User: Which surface of the target does this binder cover? The target is a bacterial integron gene cassette protein, and the binder is an 88-residue minibinder.

Target sequence: MKKINTKIELNYEDKKRLLEYEIRMFRQTCEEFCGFSSKSQFEKNLLIESLAIHSRVLIDFFYGEKKKGGLYMNDLHAQDFMPDGVEWKKERSSQPQLFVDIKDKADKQLAHLSAWRAEFQRNGQNGWSANKILLEMEKVIQKFDRIFDIQNS

Starting binder: LDEAEERFLKITGRRFVKHYGEEIHRDPEKARELTRKFVRMLLDMFDVDKAEEMLNALMGKIPEMSNLSEEEIEELKKLLKEAFEELR

Expert: It covers a mostly helical surface formed by two stretches of the target, Arg27 to Gly35 and Asn131 to Gln142. There, Cys30, Leu134 and Leu135 offer nonpolar side chains among charged neighbours. The binder lays its first helix across this surface, with help from the end of its second. All structures and binding changes here are computed predictions, not laboratory measurements.

User: What is Arg15→Phe/Phe46→Tyr likely to do to binding?

Expert: The binder's Arg15, in the first helix, rests on the target's Cys34, and its loop residue Phe46 meets Leu135. The pair is likely to diminish binding greatly. No reliable bound arrangement emerges, so contacts cannot tell us which mutation is responsible.

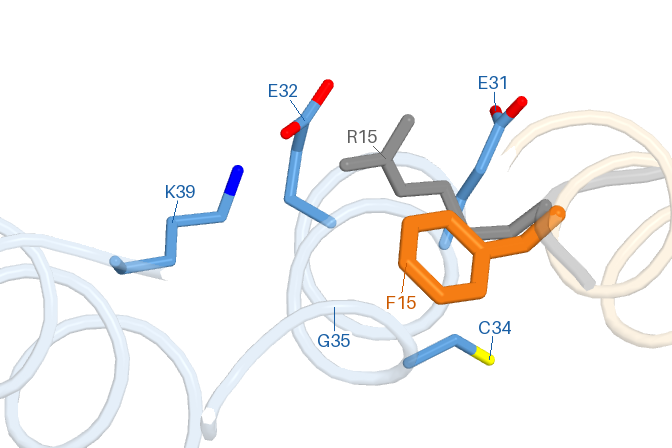
Arg15→Phe near target Glu31, Cys34 and Gly35, with the old side chain gray, the new one orange and target residues blue. Only one of the repeated predictions is pictured each time, with dashes for its possible hydrogen bonds; a bond that most other predictions lack is treated as absent in the text.

User: Does Asp2→Glu/Phe46→Leu undermine what the starting design already does well?

Expert: Asp2, in a loop, grazes the target's Gln142, while Phe46 lies against Leu135. Yes, the pair undermines predicted binding. Glu2 gains a hydrogen bond to Gln142 and a salt bridge to target Arg146, while Leu46 hardly reaches Leu135. Either mutation could be the cause.

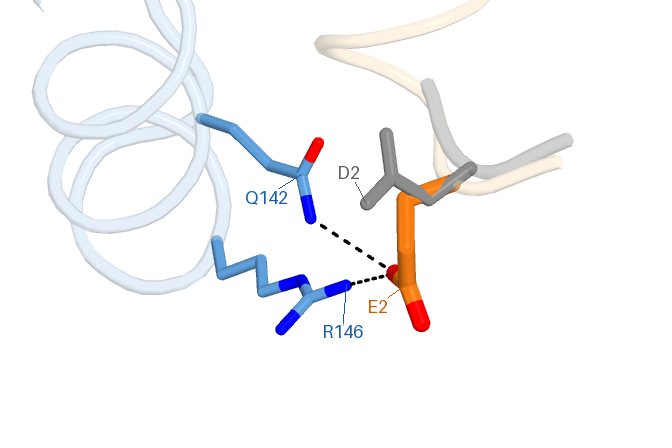
Asp2→Glu beside target Gln142 and Arg146.

User: Does Phe16→Leu/Lys37→Glu weaken or strengthen binding?

Expert: These residues sit in the first and second helices, neither in lasting contact with the target. The pair strengthens predicted binding, and this becomes the working design. The new residues also stay off the target, and the binder's Glu3 loses a backbone hydrogen bond to Gln142, so contacts don't explain the gain. Perhaps the binder's helices settle differently.

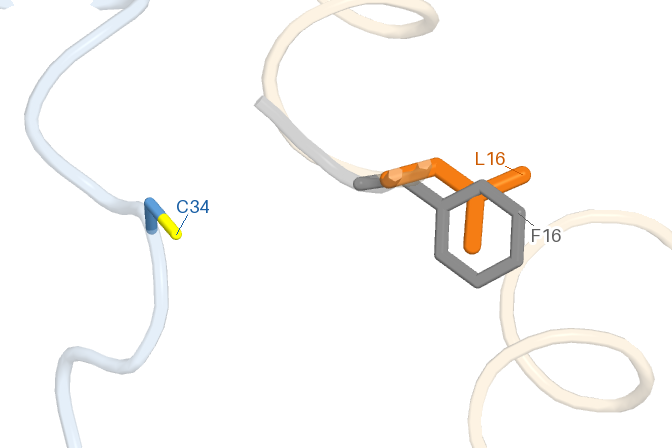
Phe16→Leu with target Cys34.

User: Would Met41→Phe strengthen the binder's grip?

Expert: Met41, in the second helix, leans on the target's Asn131. No, the modelled grip is much weaker. Phe41 only brushes Trp128 and Asn131, while the binder's Ile11 loses target Cys30 and its Arg14 loses Glu31. A rigid ring may fit poorly where flexible methionine sat, shifting the first helix too.

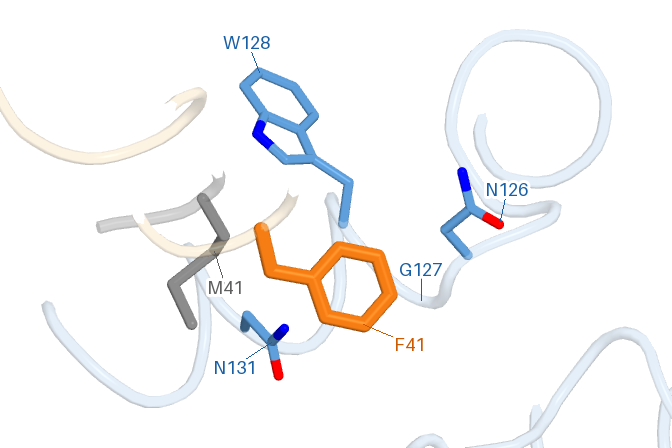
Met41→Phe beside target Trp128 and Asn131.

User: What's the verdict on Lys30→Met?

Expert: The binder's Lys30, in the second helix, has no regular partner on the target. The prediction is neutral, so lysine stays. Methionine finds no partner either, which probably explains the indifference.

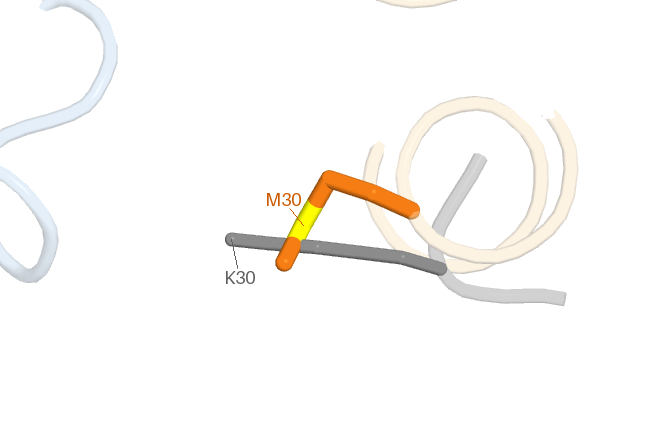
Lys30→Met, with no target residue close enough to draw.

User: Assume Glu3→Asp is introduced. Is binding predicted to drop?

Expert: Glu3, early in the first helix, touches the target's Gln142. No, binding is predicted to stay level, and Glu3 is retained. Aspartate keeps both the charge and the contact, suggesting that the extra length is unnecessary.

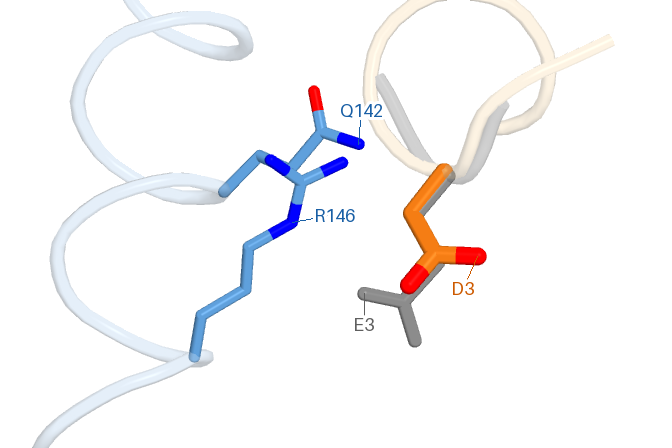
Glu3→Asp near target Gln142 and Arg146.

User: What is Phe8→Val/Glu22→Ala likely to do?

Expert: Both lie in the first helix, Phe8 nestling against target Asn131, Leu134 and Leu135, and Glu22 making no lasting contact. Binding is likely to fall sharply. Val8 keeps the leucines but loses Asn131, and Ala22 stays clear. The binder's Ile11, Arg14 and Arg15 also lose Cys30, Glu31 and Phe33, respectively. Valine plausibly underfills the ring's space, though Ala22 may share the blame.

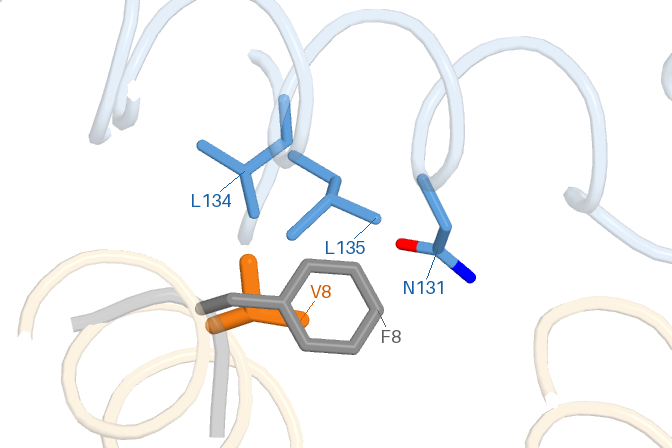
Phe8→Val against target Asn131, Leu134 and Leu135.

User: Does Glu22→Gln alone undermine the working design?

Expert: Glu22 has no firm hold on the target. No, predicted binding keeps pace, and the mutation is not carried forward. Gln22 merely skims target Cys34, so the charge here seems to matter little.

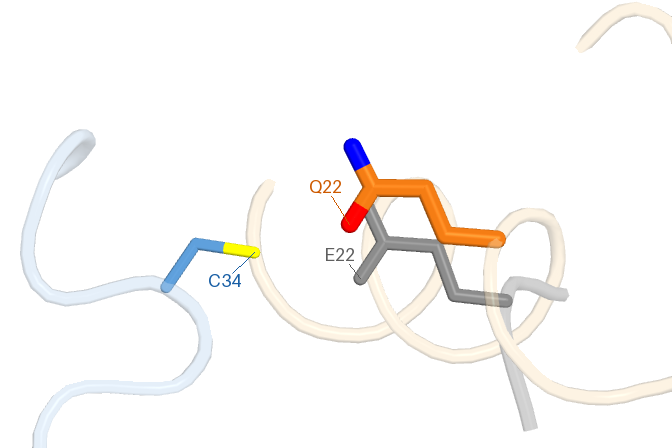
Glu22→Gln near target Cys34.

User: Does Met45→Ile weaken or strengthen binding?

Expert: Met45, at the end of the second helix, spans the target's Asn131, Lys132 and Leu135. The mutation weakens predicted binding. Ile45 loses Leu135, and a new salt bridge from the binder's Asp44 to Lys132 doesn't compensate. Branched isoleucine probably lacks methionine's reach.

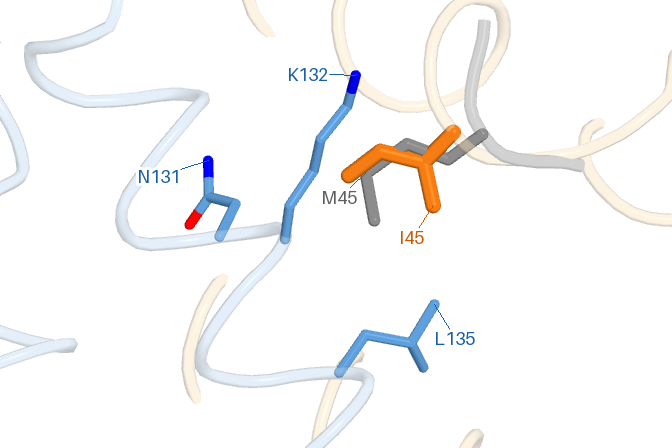
Met45→Ile beside target Asn131, Lys132 and Leu135.

User: Would Ile11→Glu/Lys18→Phe tighten the grip?

Expert: In the first helix, Ile11 sits among target Arg27, Cys30, Glu31 and Leu134, and Lys18 touches Cys34. No, the predicted grip loosens greatly. Glu11 retains only Glu31, a like charge, Phe18 makes no lasting contact, and the binder's Arg14 loses Glu31. Repulsion and lost nonpolar packing are plausible causes, although the two mutations aren't separated.

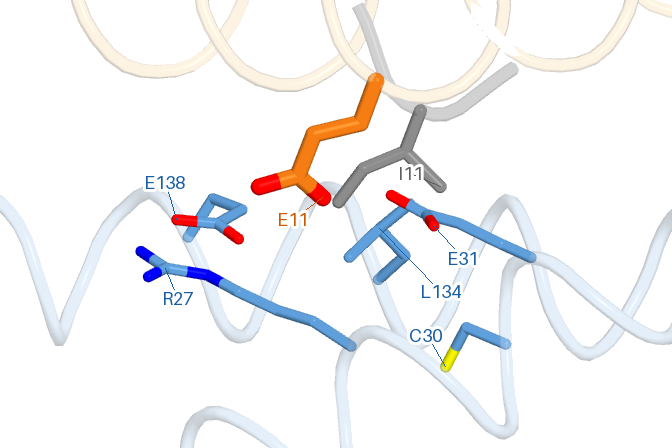
Ile11→Glu among target Arg27, Cys30, Glu31 and Leu134.

User: And the verdict on Arg15→Gly?

Expert: In the working design, Arg15 lies against target Glu31, Phe33 and Cys34, and hydrogen-bonds to Asn131 and the Cys30 backbone. The mutation is predicted to be beneficial, and it joins Leu16 and Glu37 in the working design. Gly15 scarcely meets Glu31 and Cys34, but the binder's His19 now reaches Glu32, and its Arg40 and Met41 reach Trp128, while its Ala4 loses packing against Gln142. Removing a bulky side chain may let the surfaces settle closer, outweighing glycine's usual cost to a helix.

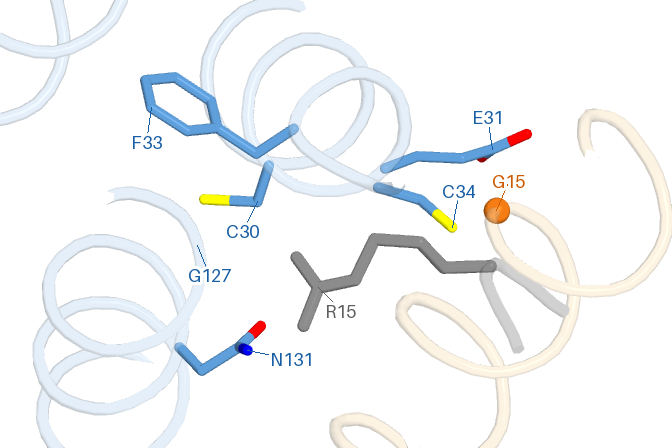
Arg15→Gly with target Cys30, Glu31, Phe33, Cys34 and Asn131.

User: If Glu23→Phe is introduced, is binding predicted to drop?

Expert: Glu23, late in the first helix, has no consistent target contact. No, binding is predicted to hold level, so Glu23 stays. Phe23 meets target Ser38, the binder's His19 trades Cys34 for Gly35, and its Arg40 and Met41 leave Trp128. The gains and losses may offset each other.

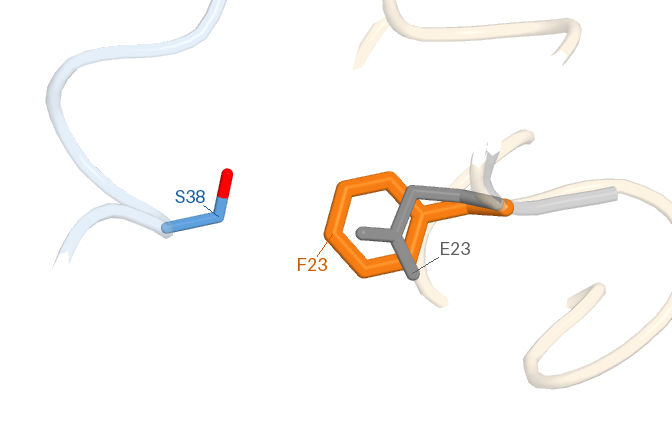
Glu23→Phe beside target Ser38.

User: What is Arg7→Thr/Met54→Phe likely to do to binding?

Expert: Arg7, in the first helix, forms salt bridges with target Glu138 and Asp145 but sits near the positive Arg27. Met54, in the third helix, is off the interface. The pair likely does nothing overall and isn't kept. Thr7 touches Glu138 and hydrogen-bonds to Gln142, the binder's Glu3 gains a salt bridge to Arg146, and Phe54 remains uninvolved. New polar contacts and less repulsion may make up for the lost bridges.

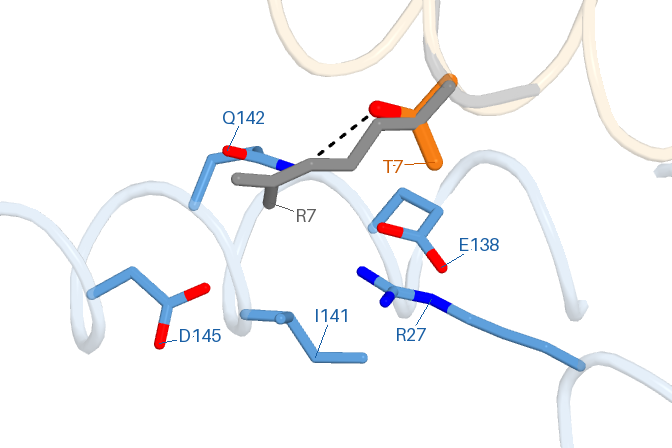
Arg7→Thr among target Arg27, Glu138, Gln142 and Asp145.

User: Does Phe8→Lys/Gly15→Ile undermine what the working design does well?

Expert: Phe8 covers target Asn131, Leu134 and Leu135, and Gly15 lightly touches Glu31 and Cys34. Yes, predicted binding suffers severely. No dependable placement of the binder emerges, so any explanation is tentative: lysine would put a charge against leucines, and isoleucine would refill the space that glycine opens.

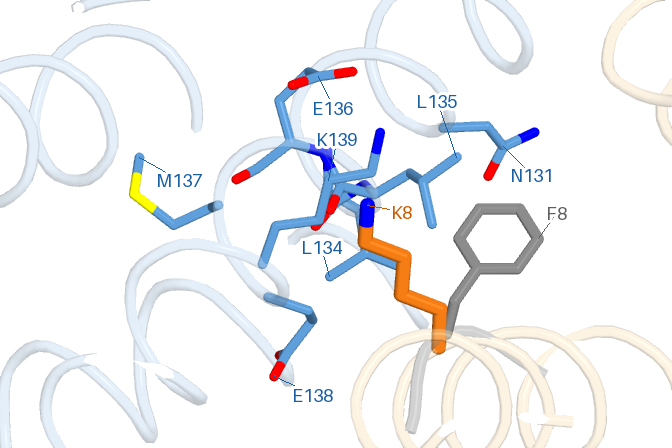
Phe8→Lys, laid onto the working design's pose, near target Asn131, Leu134 and Leu135.

User: On the present working design, does Lys30→Met weaken or strengthen binding?

Expert: Lys30 now rests against the target's Ser38. The mutation does neither: predicted binding is steady, and lysine again stays. Met30 keeps that contact, which apparently needs no charge. The binder's Arg40 and Met41 lose Trp128 without evident cost.

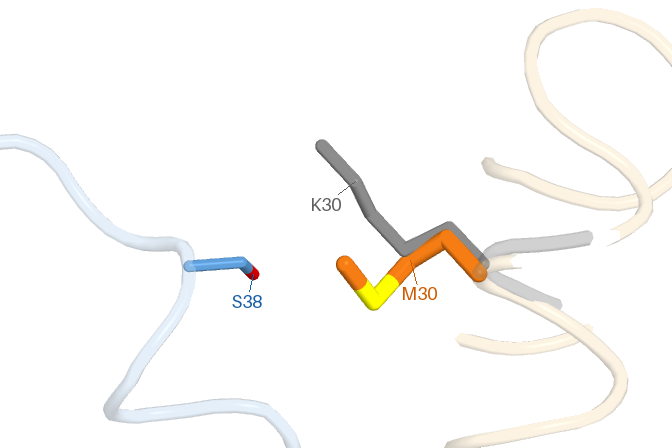
Lys30→Met beside target Ser38.

User: Would Ile11→Val/Phe46→Ile strengthen the grip?

Expert: Ile11 contacts target Arg27, Cys30, Glu31 and Leu134, and Phe46 contacts Leu135. No, modelled binding stays roughly where it is, and neither mutation is kept. Val11 gives up only Cys30, while Ile46 comes away from the target. Valine seems a fair substitute, and the loop's contact with Leu135 looks dispensable in this setting.

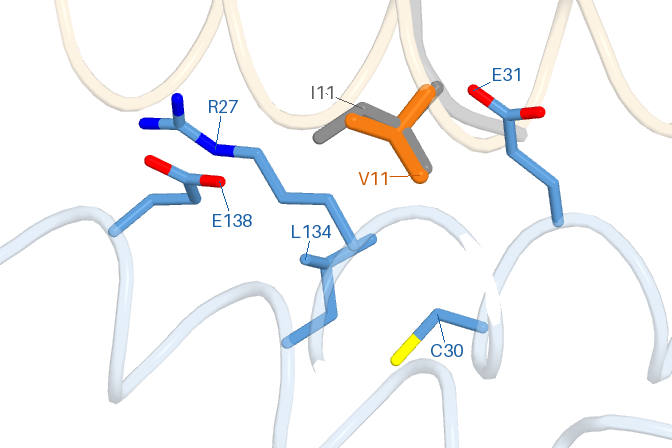
Ile11→Val among target Arg27, Cys30, Glu31 and Leu134.

User: What's the verdict on Gly15→His?

Expert: Gly15 only grazes the target's Glu31 and Cys34. The mutation is predicted to be highly detrimental. His15 presses against Cys34 and Gly35 and hydrogen-bonds to their backbones, but the binder's Arg14 loses Glu31, its Lys18 loses a salt bridge to Glu32, and its His19 no longer lies against Glu32. The ring probably props the helix away from these partners, being less adaptable than the original arginine.

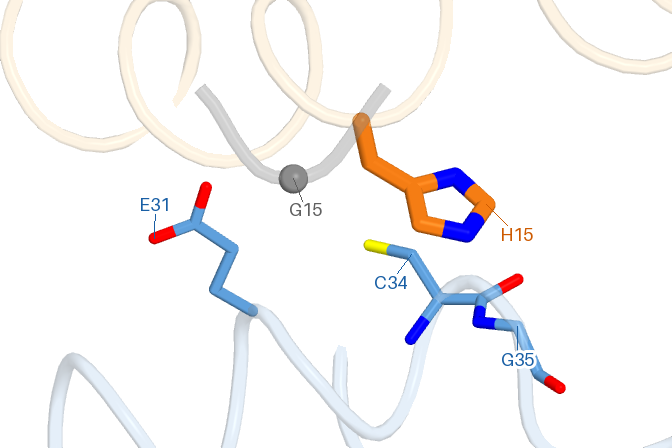
Gly15→His beside target Glu31, Cys34 and Gly35.

User: Assume Ile11→Met is introduced. Is binding predicted to drop?

Expert: Ile11 links the target's Arg27, Cys30 and Glu31 with Leu134. Yes, binding is predicted to drop. Met11 loses Cys30, and the binder's Arg40 and Met41 lose Trp128. Other designs tolerate each of those losses, so contacts alone don't explain it. A compact, branched side chain may fit better than a long, flexible one.

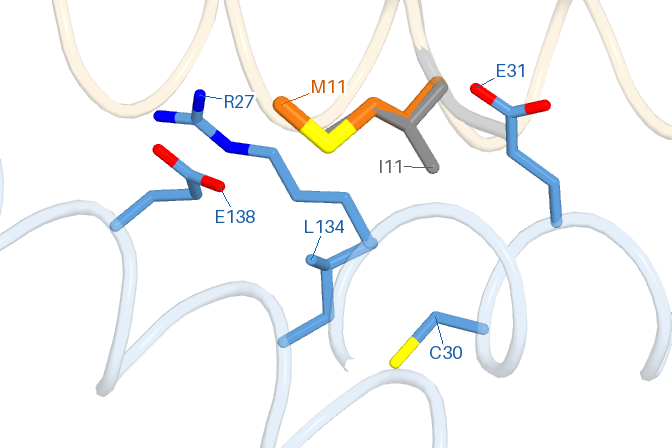
Ile11→Met among target Arg27, Cys30, Glu31 and Leu134.

User: Which design is best overall?

Expert: The one carrying Arg15→Gly/Phe16→Leu/Lys37→Glu. It is predicted to bind far better than the starting design, and its interface is modelled with confidence.

Final binder: LDEAEERFLKITGRGLVKHYGEEIHRDPEKARELTREFVRMLLDMFDVDKAEEMLNALMGKIPEMSNLSEEEIEELKKLLKEAFEELR

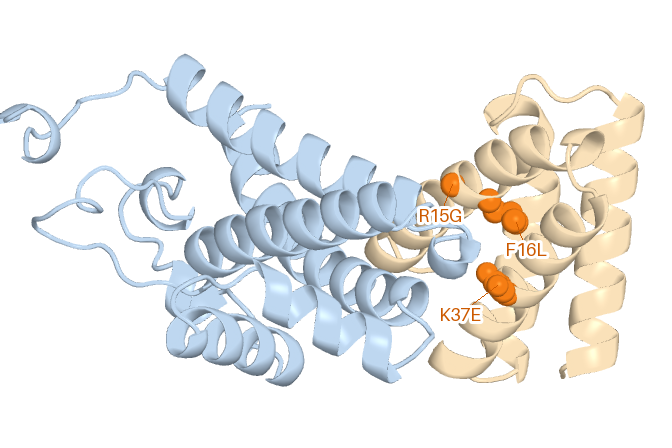
The final complex, with the target pale blue, the binder pale orange and the side chains that differ from the start as orange spheres.

User: What does this target want from a binder?

Expert: The predictions favor a nonpolar centre. That means a large hydrophobic residue such as phenylalanine at binder position 8, against target Leu134 and Leu135, although its replacements appear only in paired mutations. Position 11 suits compact, branched isoleucine, or perhaps valine, and position 45 suits methionine, which reaches Leu135. At position 41, beside target Trp128 and Asn131, flexible methionine is preferred to phenylalanine.

At position 15 they favor glycine, which seems to let the binder's Lys18 and His19 engage target Glu32. Leu16 and Glu37 help as a pair without directly holding the target. Binder positions 3, 7, 22, 23 and 30 are more forgiving.

They argue against rings at positions 15 and 41, shorter reach at 45 and, less certainly, charges at 8 or 11. New hydrogen bonds or salt bridges do not ensure better predicted binding when packing elsewhere is lost.